# Designing a minibinder for archaeal NADH-quinone oxidoreductase subunit C

The target is subunit C of an archaeal NADH-quinone oxidoreductase.

Target sequence: MLMGITPEEICKDLKDKVKEIEKCEKMAPNQLLVTTSSDKICEVIEKISNNYNAYHLSTISAVDLGKEIELNYHLFSYKYMVDITVRCSIPKDNPRIKSIIDVIPGAILYEMEVHDLFGVYFEGNPNMNERLILPEDWPEDLPPPLWKDVKTEELRKRLYKQ

Starting binder sequence: DDEMIERIRAVLEANGGQIDYIGYADIEYDDDGRPVPVVAVEVIFAEEQDAVAAIKRLARDYRVKIEVLPPPNPGGKELDLSIRFRPRN

The two are predicted to dock like this:
Amino acid sequence: MLMGITPEEICKDLKDKVKEIEKCEKMAPNQLLVTTSSDKICEVIEKISNNYNAYHLSTISAVDLGKEIELNYHLFSYKYMVDITVRCSIPKDNPRIKSIIDVIPGAILYEMEVHDLFGVYFEGNPNMNERLILPEDWPEDLPPPLWKDVKTEELRKRLYKQ
Amino acid sequence: DDEMIERIRAVLEANGGQIDYIGYADIEYDDDGRPVPVVAVEVIFAEEQDAVAAIKRLARDYRVKIEVLPPPNPGGKELDLSIRFRPRN
């Protein structure tokens, strides 16, 4: 803990300053979890970044929860030496969310990875009609490869046609 | 043998990448105990779409793990990337 402020104080301050935050909680000594709705993601990330110097996006991760895809934006503040994860969920049957590249340009590649692997469409990212990691001829009727119910054997059969 | 490094270098540079570091990382082993080369790269691209083009090209041949580092110039379009390349199975 540096700069004389605790993670608990950061959460309280963020909840006061950023009304779009639904929940803020300490997960570990230097790790905070902020929960917000998907339609507020850009506002929340922008305000957290500006108020806590959390401009470094270390990754975007996704988890298939069955009916929803959970998105986690992992921000780091070198000034406060704290990880701030911003979490939201989107419907799996229509997985769309606004791109954050206008706030953090480096997100462009992470968004493309999540798009490839989980099928999330990031509105405003110009690369959503392309694949970064998956082959360009990936069949559109195949599910995203990291969905919970997708099995590697079934993908292999379809892609290699045995 | 440096064939993998030279292929990666060529694609990164052809797309305008300015390589700060390229070399083998620690050796990894597959399920059969065979060594798997891992190439680690630190590279800066002046334009976002040049980085996308380079990575898209290399992902055809390699598994790619990308880390976006803090930009060298705040407010610019430069991407400072730490990338690990592994052979595809």
């Amino acid at each position: 803990m540096l700069m004389g402020i605790t993670p608990e104080e950061i959460c309280k301050d963020l909840k006061d300053k950023v009304k779009e935050i639904e929940k803020c909680e300490k997960m570990a000594p230097n790790q905070l979890l902020v929960t917000t709705s998907s339609d507020k993601i850009c506002e929340v990330i922008e305000k957290i970044s500006n108020n806590y110097n959390a401009y470094h996006l270390s990754t975007i991760s996704a988890v298939d929860l069955g009916k929803e895809i959970e998105l986690n934006y992992h921000l780091f503040s070198y000034k406060y030496m704290v990880d701030i994860t911003v979490r939201c969920s989107i419907p799996k049957d229509n997985p769309r969310i606004k791109s954050i590249i206008d706030v953090i340009p480096g997100a462009i590649l992470y968004e493309m990875e999540v798009h490839d692997l989980f099928g999330v469409y990031f509105e405003g990212n110009p690369n959503m009609n392309e694949r970064l990691i998956l082959p360009e001829d990936w069949p559109e009727d195949l599910p995203p490869p990291l969905w919970k119910d997708v099995k590697t054997e079934e993908l292999r059969k379809r892609l290699y046609k045995q | 043998d440096d064939e993998m490094i030279e292929r990666i270098r060529a694609v990164l540079e052809a797309n305008g990448g300015q390589i700060d570091y390229i070399g083998y990382a620690d050796i990894e082993y597959d399920d059969d105990g065979r060594p798997v080369p891992v190439v680690a790269v630190e590279v800066i691209f002046a334009e976002e779409q040049d980085a996308v083009a380079a990575i898209k090209r290399l992902a055809r041949d390699y598994r790619v793990k990308i880390e976006v580092l803090p930009p060298p110039n705040p407010g610019g379009k430069e991407l400072d990337l730490s990338i690990r390349f592994r052979p595809r199975n």

All structures and binding effects described here are predicted by computation, not measured.

## V68Y + L69N + L79F

Binder Val68, in strand 3, makes backbone hydrogen bonds to target His56 and Tyr110 and rests against Tyr110. Leu69 grazes target His56, and Leu79, in strand 4, grazes target Gly106, Ile108 and Leu109. The V68Y + L69N + L79F change is predicted to hurt binding. No reliable pose emerges. The new aromatic rings may crowd the interface, but no single mutation can be blamed.

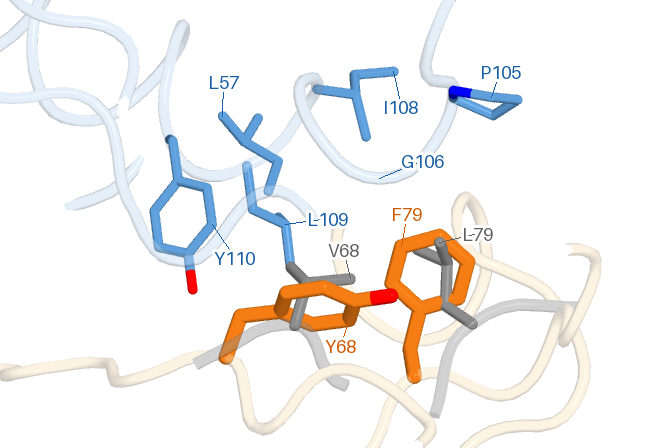
V68Y and L79F near target Leu57, Gly106, Leu109 and Tyr110, with old side chains gray, new ones orange and target residues blue. Each close-up shows one of several predicted models, with close polar atoms joined by dashes; a bond that most other predictions lack is treated as absent in the text.

## E48I + V68I

Binder Glu48, in helix 2, leans on target Ile108, while Val68 meets target His56 and Tyr110. Relative to the template (the best design so far), E48I + V68I makes the predicted interaction weaker. The binder's placement becomes uncertain. Position 68 may have little spare room, though E48I could equally be responsible.

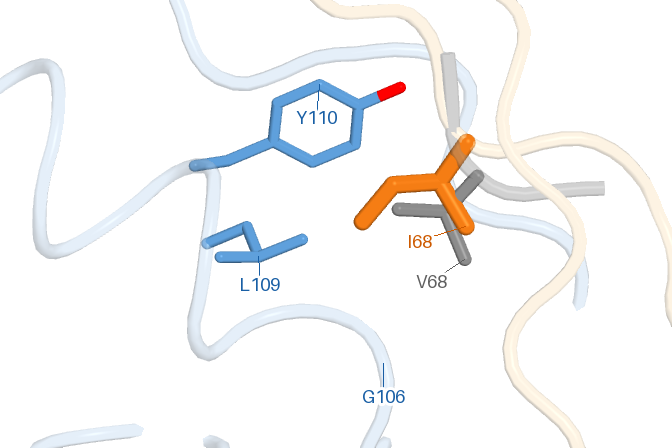
V68I near target Gly106, Leu109 and Tyr110.

## L69A + P70R

In the loop after strand 3, binder Leu69 brushes target His56, and Pro70 nestles against target His56 and Tyr78. The L69A + P70R variant underperforms the template in predicted binding. It has no dependable pose. Trading proline's compact ring for a flexible, charged chain may spoil the fit against these aromatic residues.

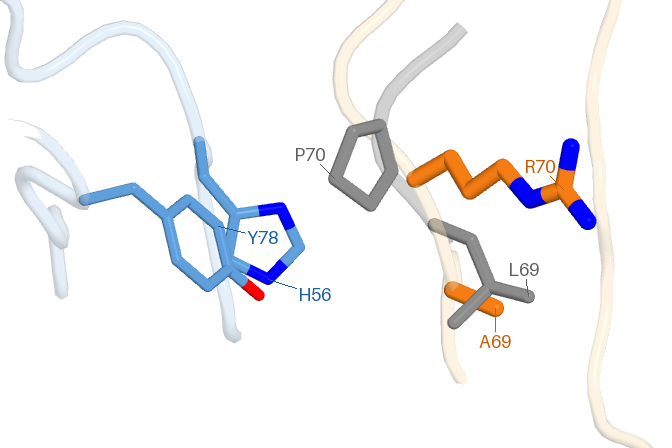
P70R and L69A near target His56 and Tyr78.

## K56Y

Binder Lys56, in helix 2, forms salt bridges with target Glu130 and Glu136. Under K56Y, the interface is predicted to become far weaker. The complex cannot be modelled with confidence. Tyrosine is bulky and uncharged, so the loss probably reflects its poor match to this acidic target loop.

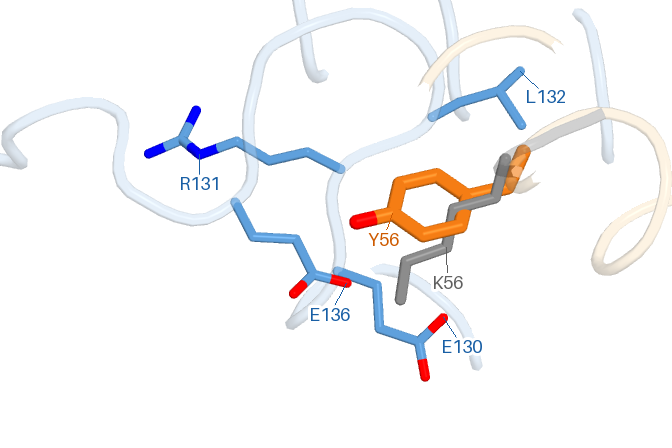
K56Y, laid onto the earlier design's pose, near target Glu130, Arg131, Leu132 and Glu136.

## E67D

Binder Glu67, in strand 3, makes only glancing contact with target Tyr110. Set against the template, E67D comes out better in predicted binding. Asp67 keeps the charge on a shorter chain and touches Tyr110 just as lightly, so the contacts do not explain the gain. This design becomes the template.

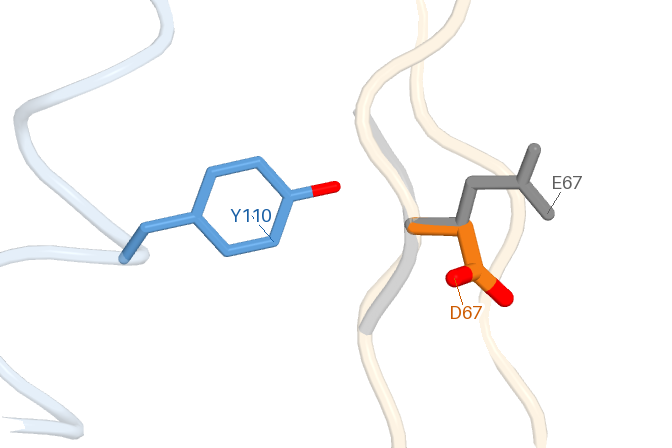
E67D beside target Tyr110.

## I66L + P71L + L79N

Binder Ile66, in strand 3, skims target Leu109, Tyr110, Glu113 and Leu132. Loop residue Pro71 lies against target Tyr55, and Leu79 grazes the target helix around Ile108. The binder with I66L + P71L + L79N is expected to bind far less avidly than the template. No clear pose is found. A looser loop or a polar group beside a nonpolar patch could each contribute.

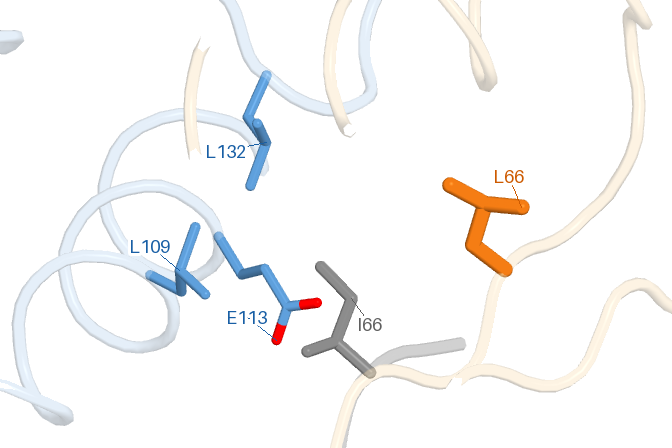
I66L, laid onto the earlier design's pose, near target Leu109, Glu113 and Leu132.

## L69F + P71Y + L79K

Binder Leu69 and Leu79 lightly touch target His56 and the Ile108 helix, respectively, while Pro71 rests on target Tyr55. The L69F + P71Y + L79K change is predicted to hurt binding severely. The pose is again unreliable. As in the previous design, Pro71 and Leu79 are both replaced, so their roles cannot be separated.

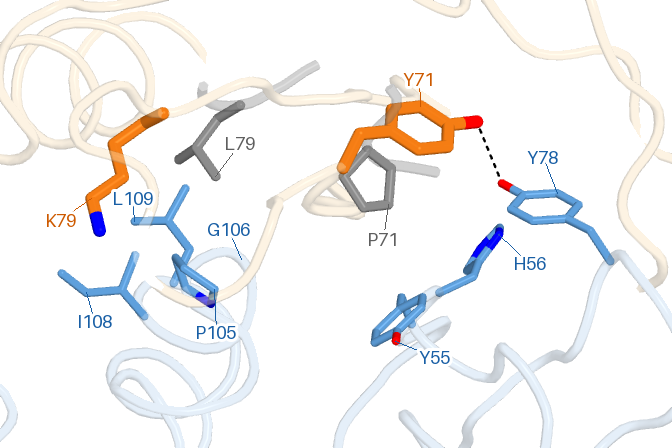
P71Y and L79K near target Tyr55, His56, Tyr78, Ile108 and Leu109.

## L69F + L81P + R88Q

Binder Leu69 brushes target His56, Leu81 in strand 4 presses on target Leu109, and loop residue Arg88 hydrogen-bonds to the backbone of target Ile133. Relative to the template, L69F + L81P + R88Q makes the predicted interaction much weaker. No trustworthy complex results. Proline lacks a backbone NH and may disrupt strand 4, although the other mutations could also matter.

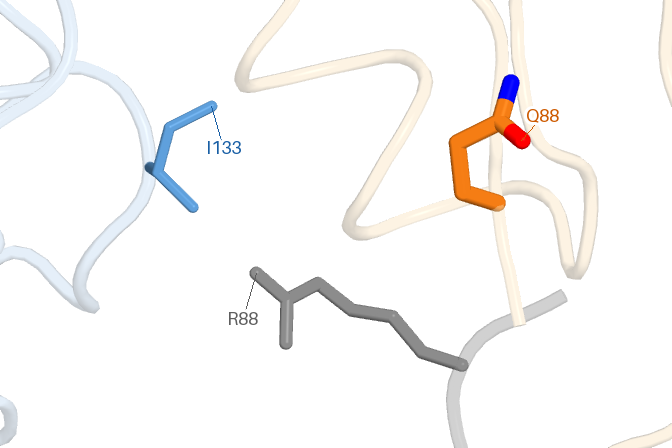
R88Q, laid onto the earlier design's pose, near target Ile133.

## A59V + P71E

Binder Ala59, in helix 2, just reaches target Leu132, and Pro71 contacts target Tyr55. In predicted binding, the A59V + P71E variant falls far short of the template. Its position on the target is unresolved. Valine may crowd Leu132, and glutamate gives up the rigid ring that meets Tyr55.

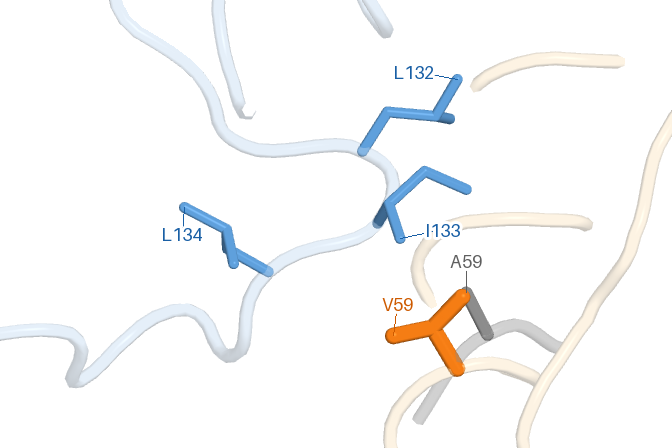
A59V near target Leu132, Ile133 and Leu134.

## Q18E + N73E + G75R

Binder Gln18, in strand 1, and loop residues Asn73 and Gly75 have no lasting contact with the target. Under Q18E + N73E + G75R, the interface is predicted to become stronger. Arg75 now lies against target Tyr55, while both glutamates remain free. Arginine's long chain and flat tip suit an aromatic ring, a plausible though unisolated source of the gain. All three mutations enter the template.

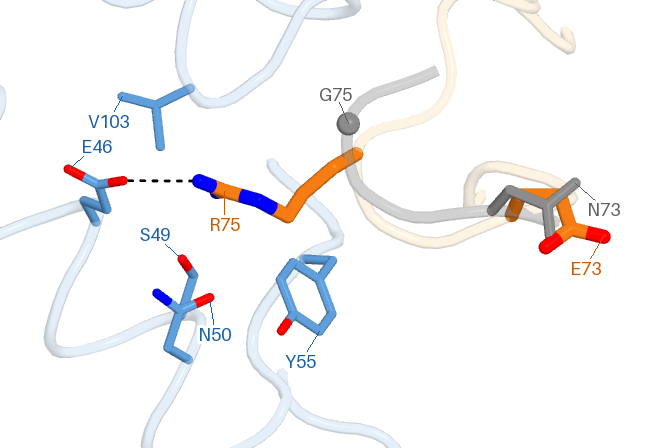
G75R and N73E near target Glu46, Asn50, Tyr55 and Val103.

## V68T + R75H

Binder Val68 holds target His56 and Tyr110, and Arg75 rests on target Tyr55. Compared with the template, V68T + R75H is about equivalent in predicted binding. Thr68 keeps valine's contacts and adds hydrogen bonds to target Tyr110 and the Leu57 backbone. His75 stays on Tyr55 and bonds to target Asn50 and the Val103 backbone. The extra bonds may only repay the cost of shedding water, or the mutations may offset each other. The template is unchanged.

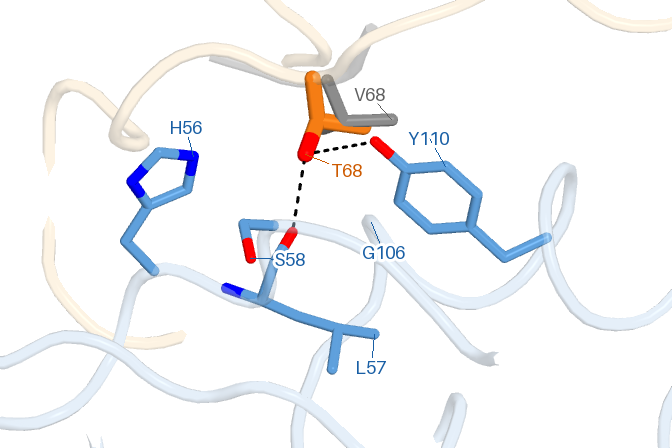
V68T near target His56, Leu57, Gly106 and Tyr110.

## K56R + L79N

In the current template, binder Lys56 lies along target Glu130 and Leu132 and forms a salt bridge with Glu130. Leu79 skims the target's Ile108 helix. The binder with K56R + L79N is expected to bind much less avidly than the template. No credible pose remains. Keeping the positive charge is not enough here: arginine may fit poorly, or Asn79 may cause the loss.

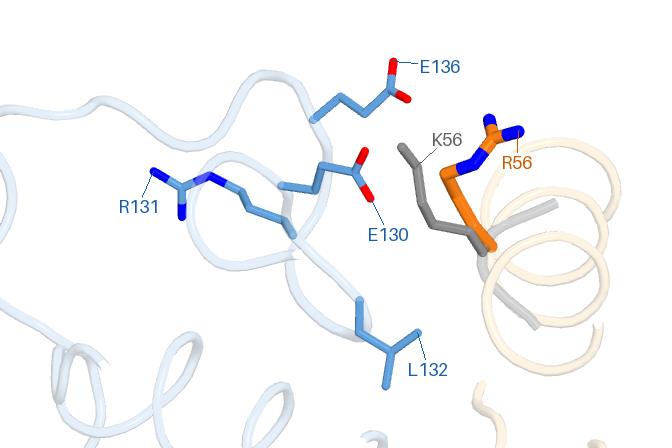
K56R, laid onto the earlier design's pose, near target Glu130, Leu132 and Glu136.

## L79W + N89I

Binder Leu79 lightly touches target Pro105, Gly106, Ile108 and Leu109, while the terminal Asn89 has no steady partner. The L79W + N89I change is predicted to hurt binding greatly. The binder cannot be placed reliably. Larger, polar and charged replacements of Leu79 have all accompanied losses, suggesting a need for leucine's size and nonpolar character, though none is tested alone.

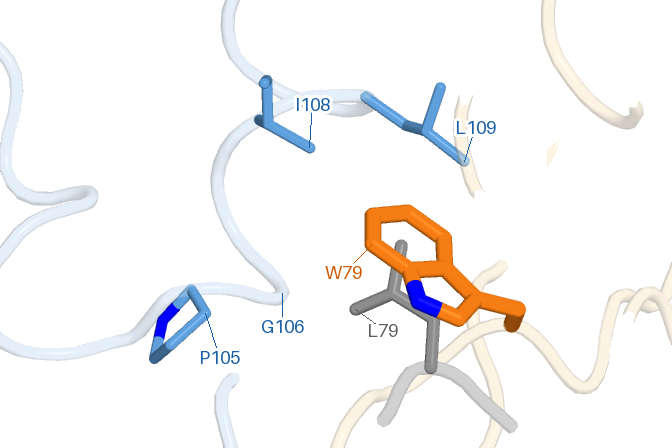
L79W near target Pro105, Gly106, Ile108 and Leu109.

## P72E + L81V

Binder Pro72, in the loop, makes no persistent target contact, and Leu81 presses on target Leu109. Relative to the template, P72E + L81V makes the predicted interaction stronger. Glu72 stays free and Val81 only grazes Leu109, so the contacts offer no explanation. Valine favors strands, unlike the proline tried earlier, and may steady strand 4. Both mutations are carried forward.

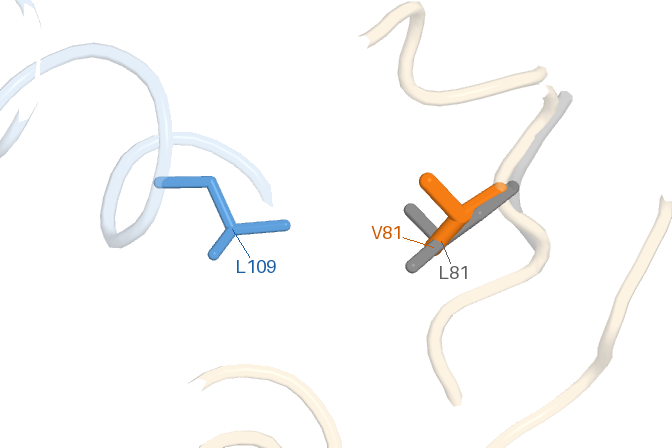
L81V beside target Leu109.

## D31A + I55V + L69F

Binder Asp31, in a loop, has no stable target contact. Ile55, in helix 2, sits against target Leu109 and Leu132, and Leu69 brushes target His56. The D31A + I55V + L69F variant underperforms the template by a wide margin in predicted binding.

Ala31 stays free, Val55 keeps both leucine contacts, and Phe69 leans on His56. Binder Pro70 shifts from target Tyr78 to Tyr55, which Pro71 loses, while binder Val68 and Leu79 gain packing on target Gly106 and Pro105, respectively. Phenylalanine may be displacing the loop, consistent with the losses in both earlier L69F designs.

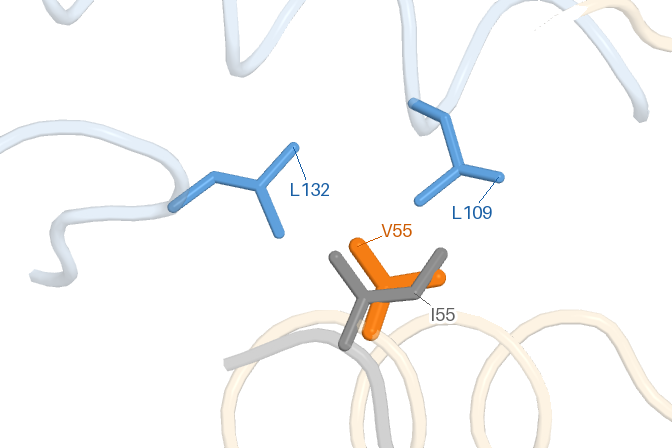
I55V near target Leu109 and Leu132.

## P74G

Binder Pro74, in the same loop, rests against target Tyr55. Under P74G, the interface is predicted to become far weaker. Gly74 makes no steady contact, and binder Val52 also loses target Ile108. Glycine removes a packing surface and frees the backbone, which probably unsettles the binder beyond the loop itself.

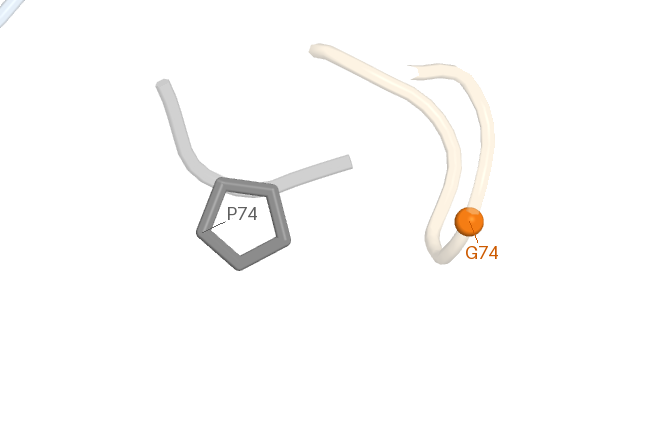
P74G, with the old binder laid onto the new pose and no target residue close enough to be drawn.

## E48P + I55V

In helix 2, binder Glu48 contacts target Pro105 and Ile108, and Ile55 contacts target Leu109 and Leu132. Against the template, E48P + I55V comes out better in predicted binding. Pro48 retains Ile108, and Val55 retains both leucines. Proline may help by removing a charge from a nonpolar patch, though neither mutation is isolated. Valine's presence here suggests that it was not the main cause of the earlier loss with D31A + I55V + L69F. Both mutations join the template.

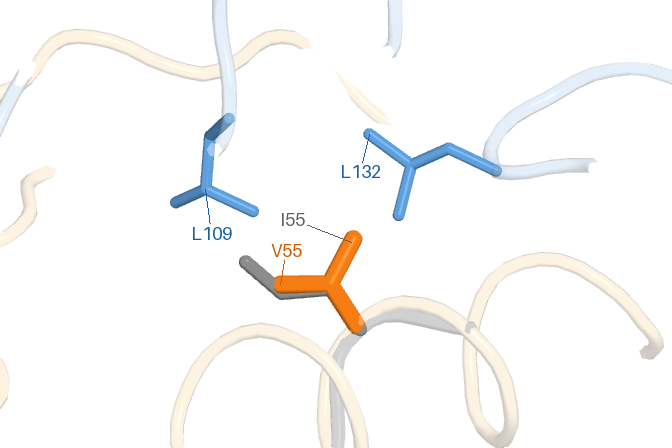
I55V beside target Leu109 and Leu132.

## What this target wants from a binder

The best design carries Q18E + E48P + I55V + E67D + P72E + N73E + G75R + L81V. It has a confidently modelled interface and is predicted to bind far better than the starting binder.

Final binder sequence: DDEMIERIRAVLEANGGEIDYIGYADIEYDDDGRPVPVVAVEVIFAEPQDAVAAVKRLARDYRVKIDVLPPEEPRGKELDVSIRFRPRN

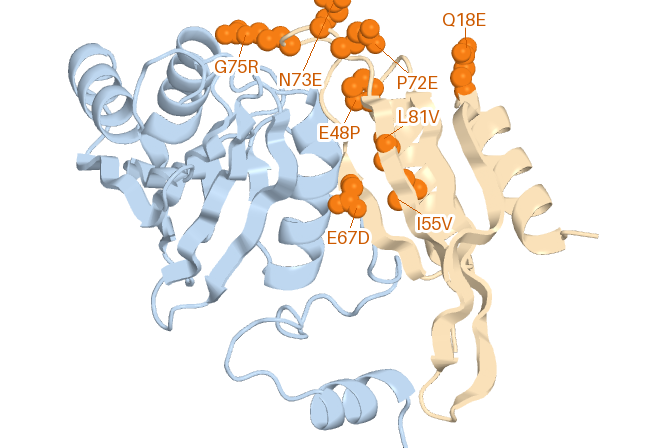
The final complex, with the target pale blue, the binder pale orange and side chains that differ from the start as orange spheres.

Along binder helix 2, the predictions favor compact nonpolar residues: Pro48, Val52 and Val55 cover target Ile108, Leu109, Met112 and Leu132. Beside them, binder Gln49 hydrogen-bonds to target Asn127, and Lys56 pairs with target Glu130 and Glu136. In strand 3, binder position 68 anchors through its backbone to target His56 and Tyr110 and appears to suit a small branched side chain, valine or possibly threonine.

In the following loop, the predictions favor prolines at binder positions 70, 71 and 74, against target Tyr55, His56 and Tyr78. A long polar residue suits position 75, where arginine finally hydrogen-bonds to target Asn50. Asp67 is also favored, for reasons the contacts leave open.

The clearest mutations to avoid are K56Y and P74G, each with a large predicted cost on its own. Evidence from combinations also argues against enlarging binder Val68, placing proline in strand 4, or replacing Leu69, Pro70, Pro71 or Leu79.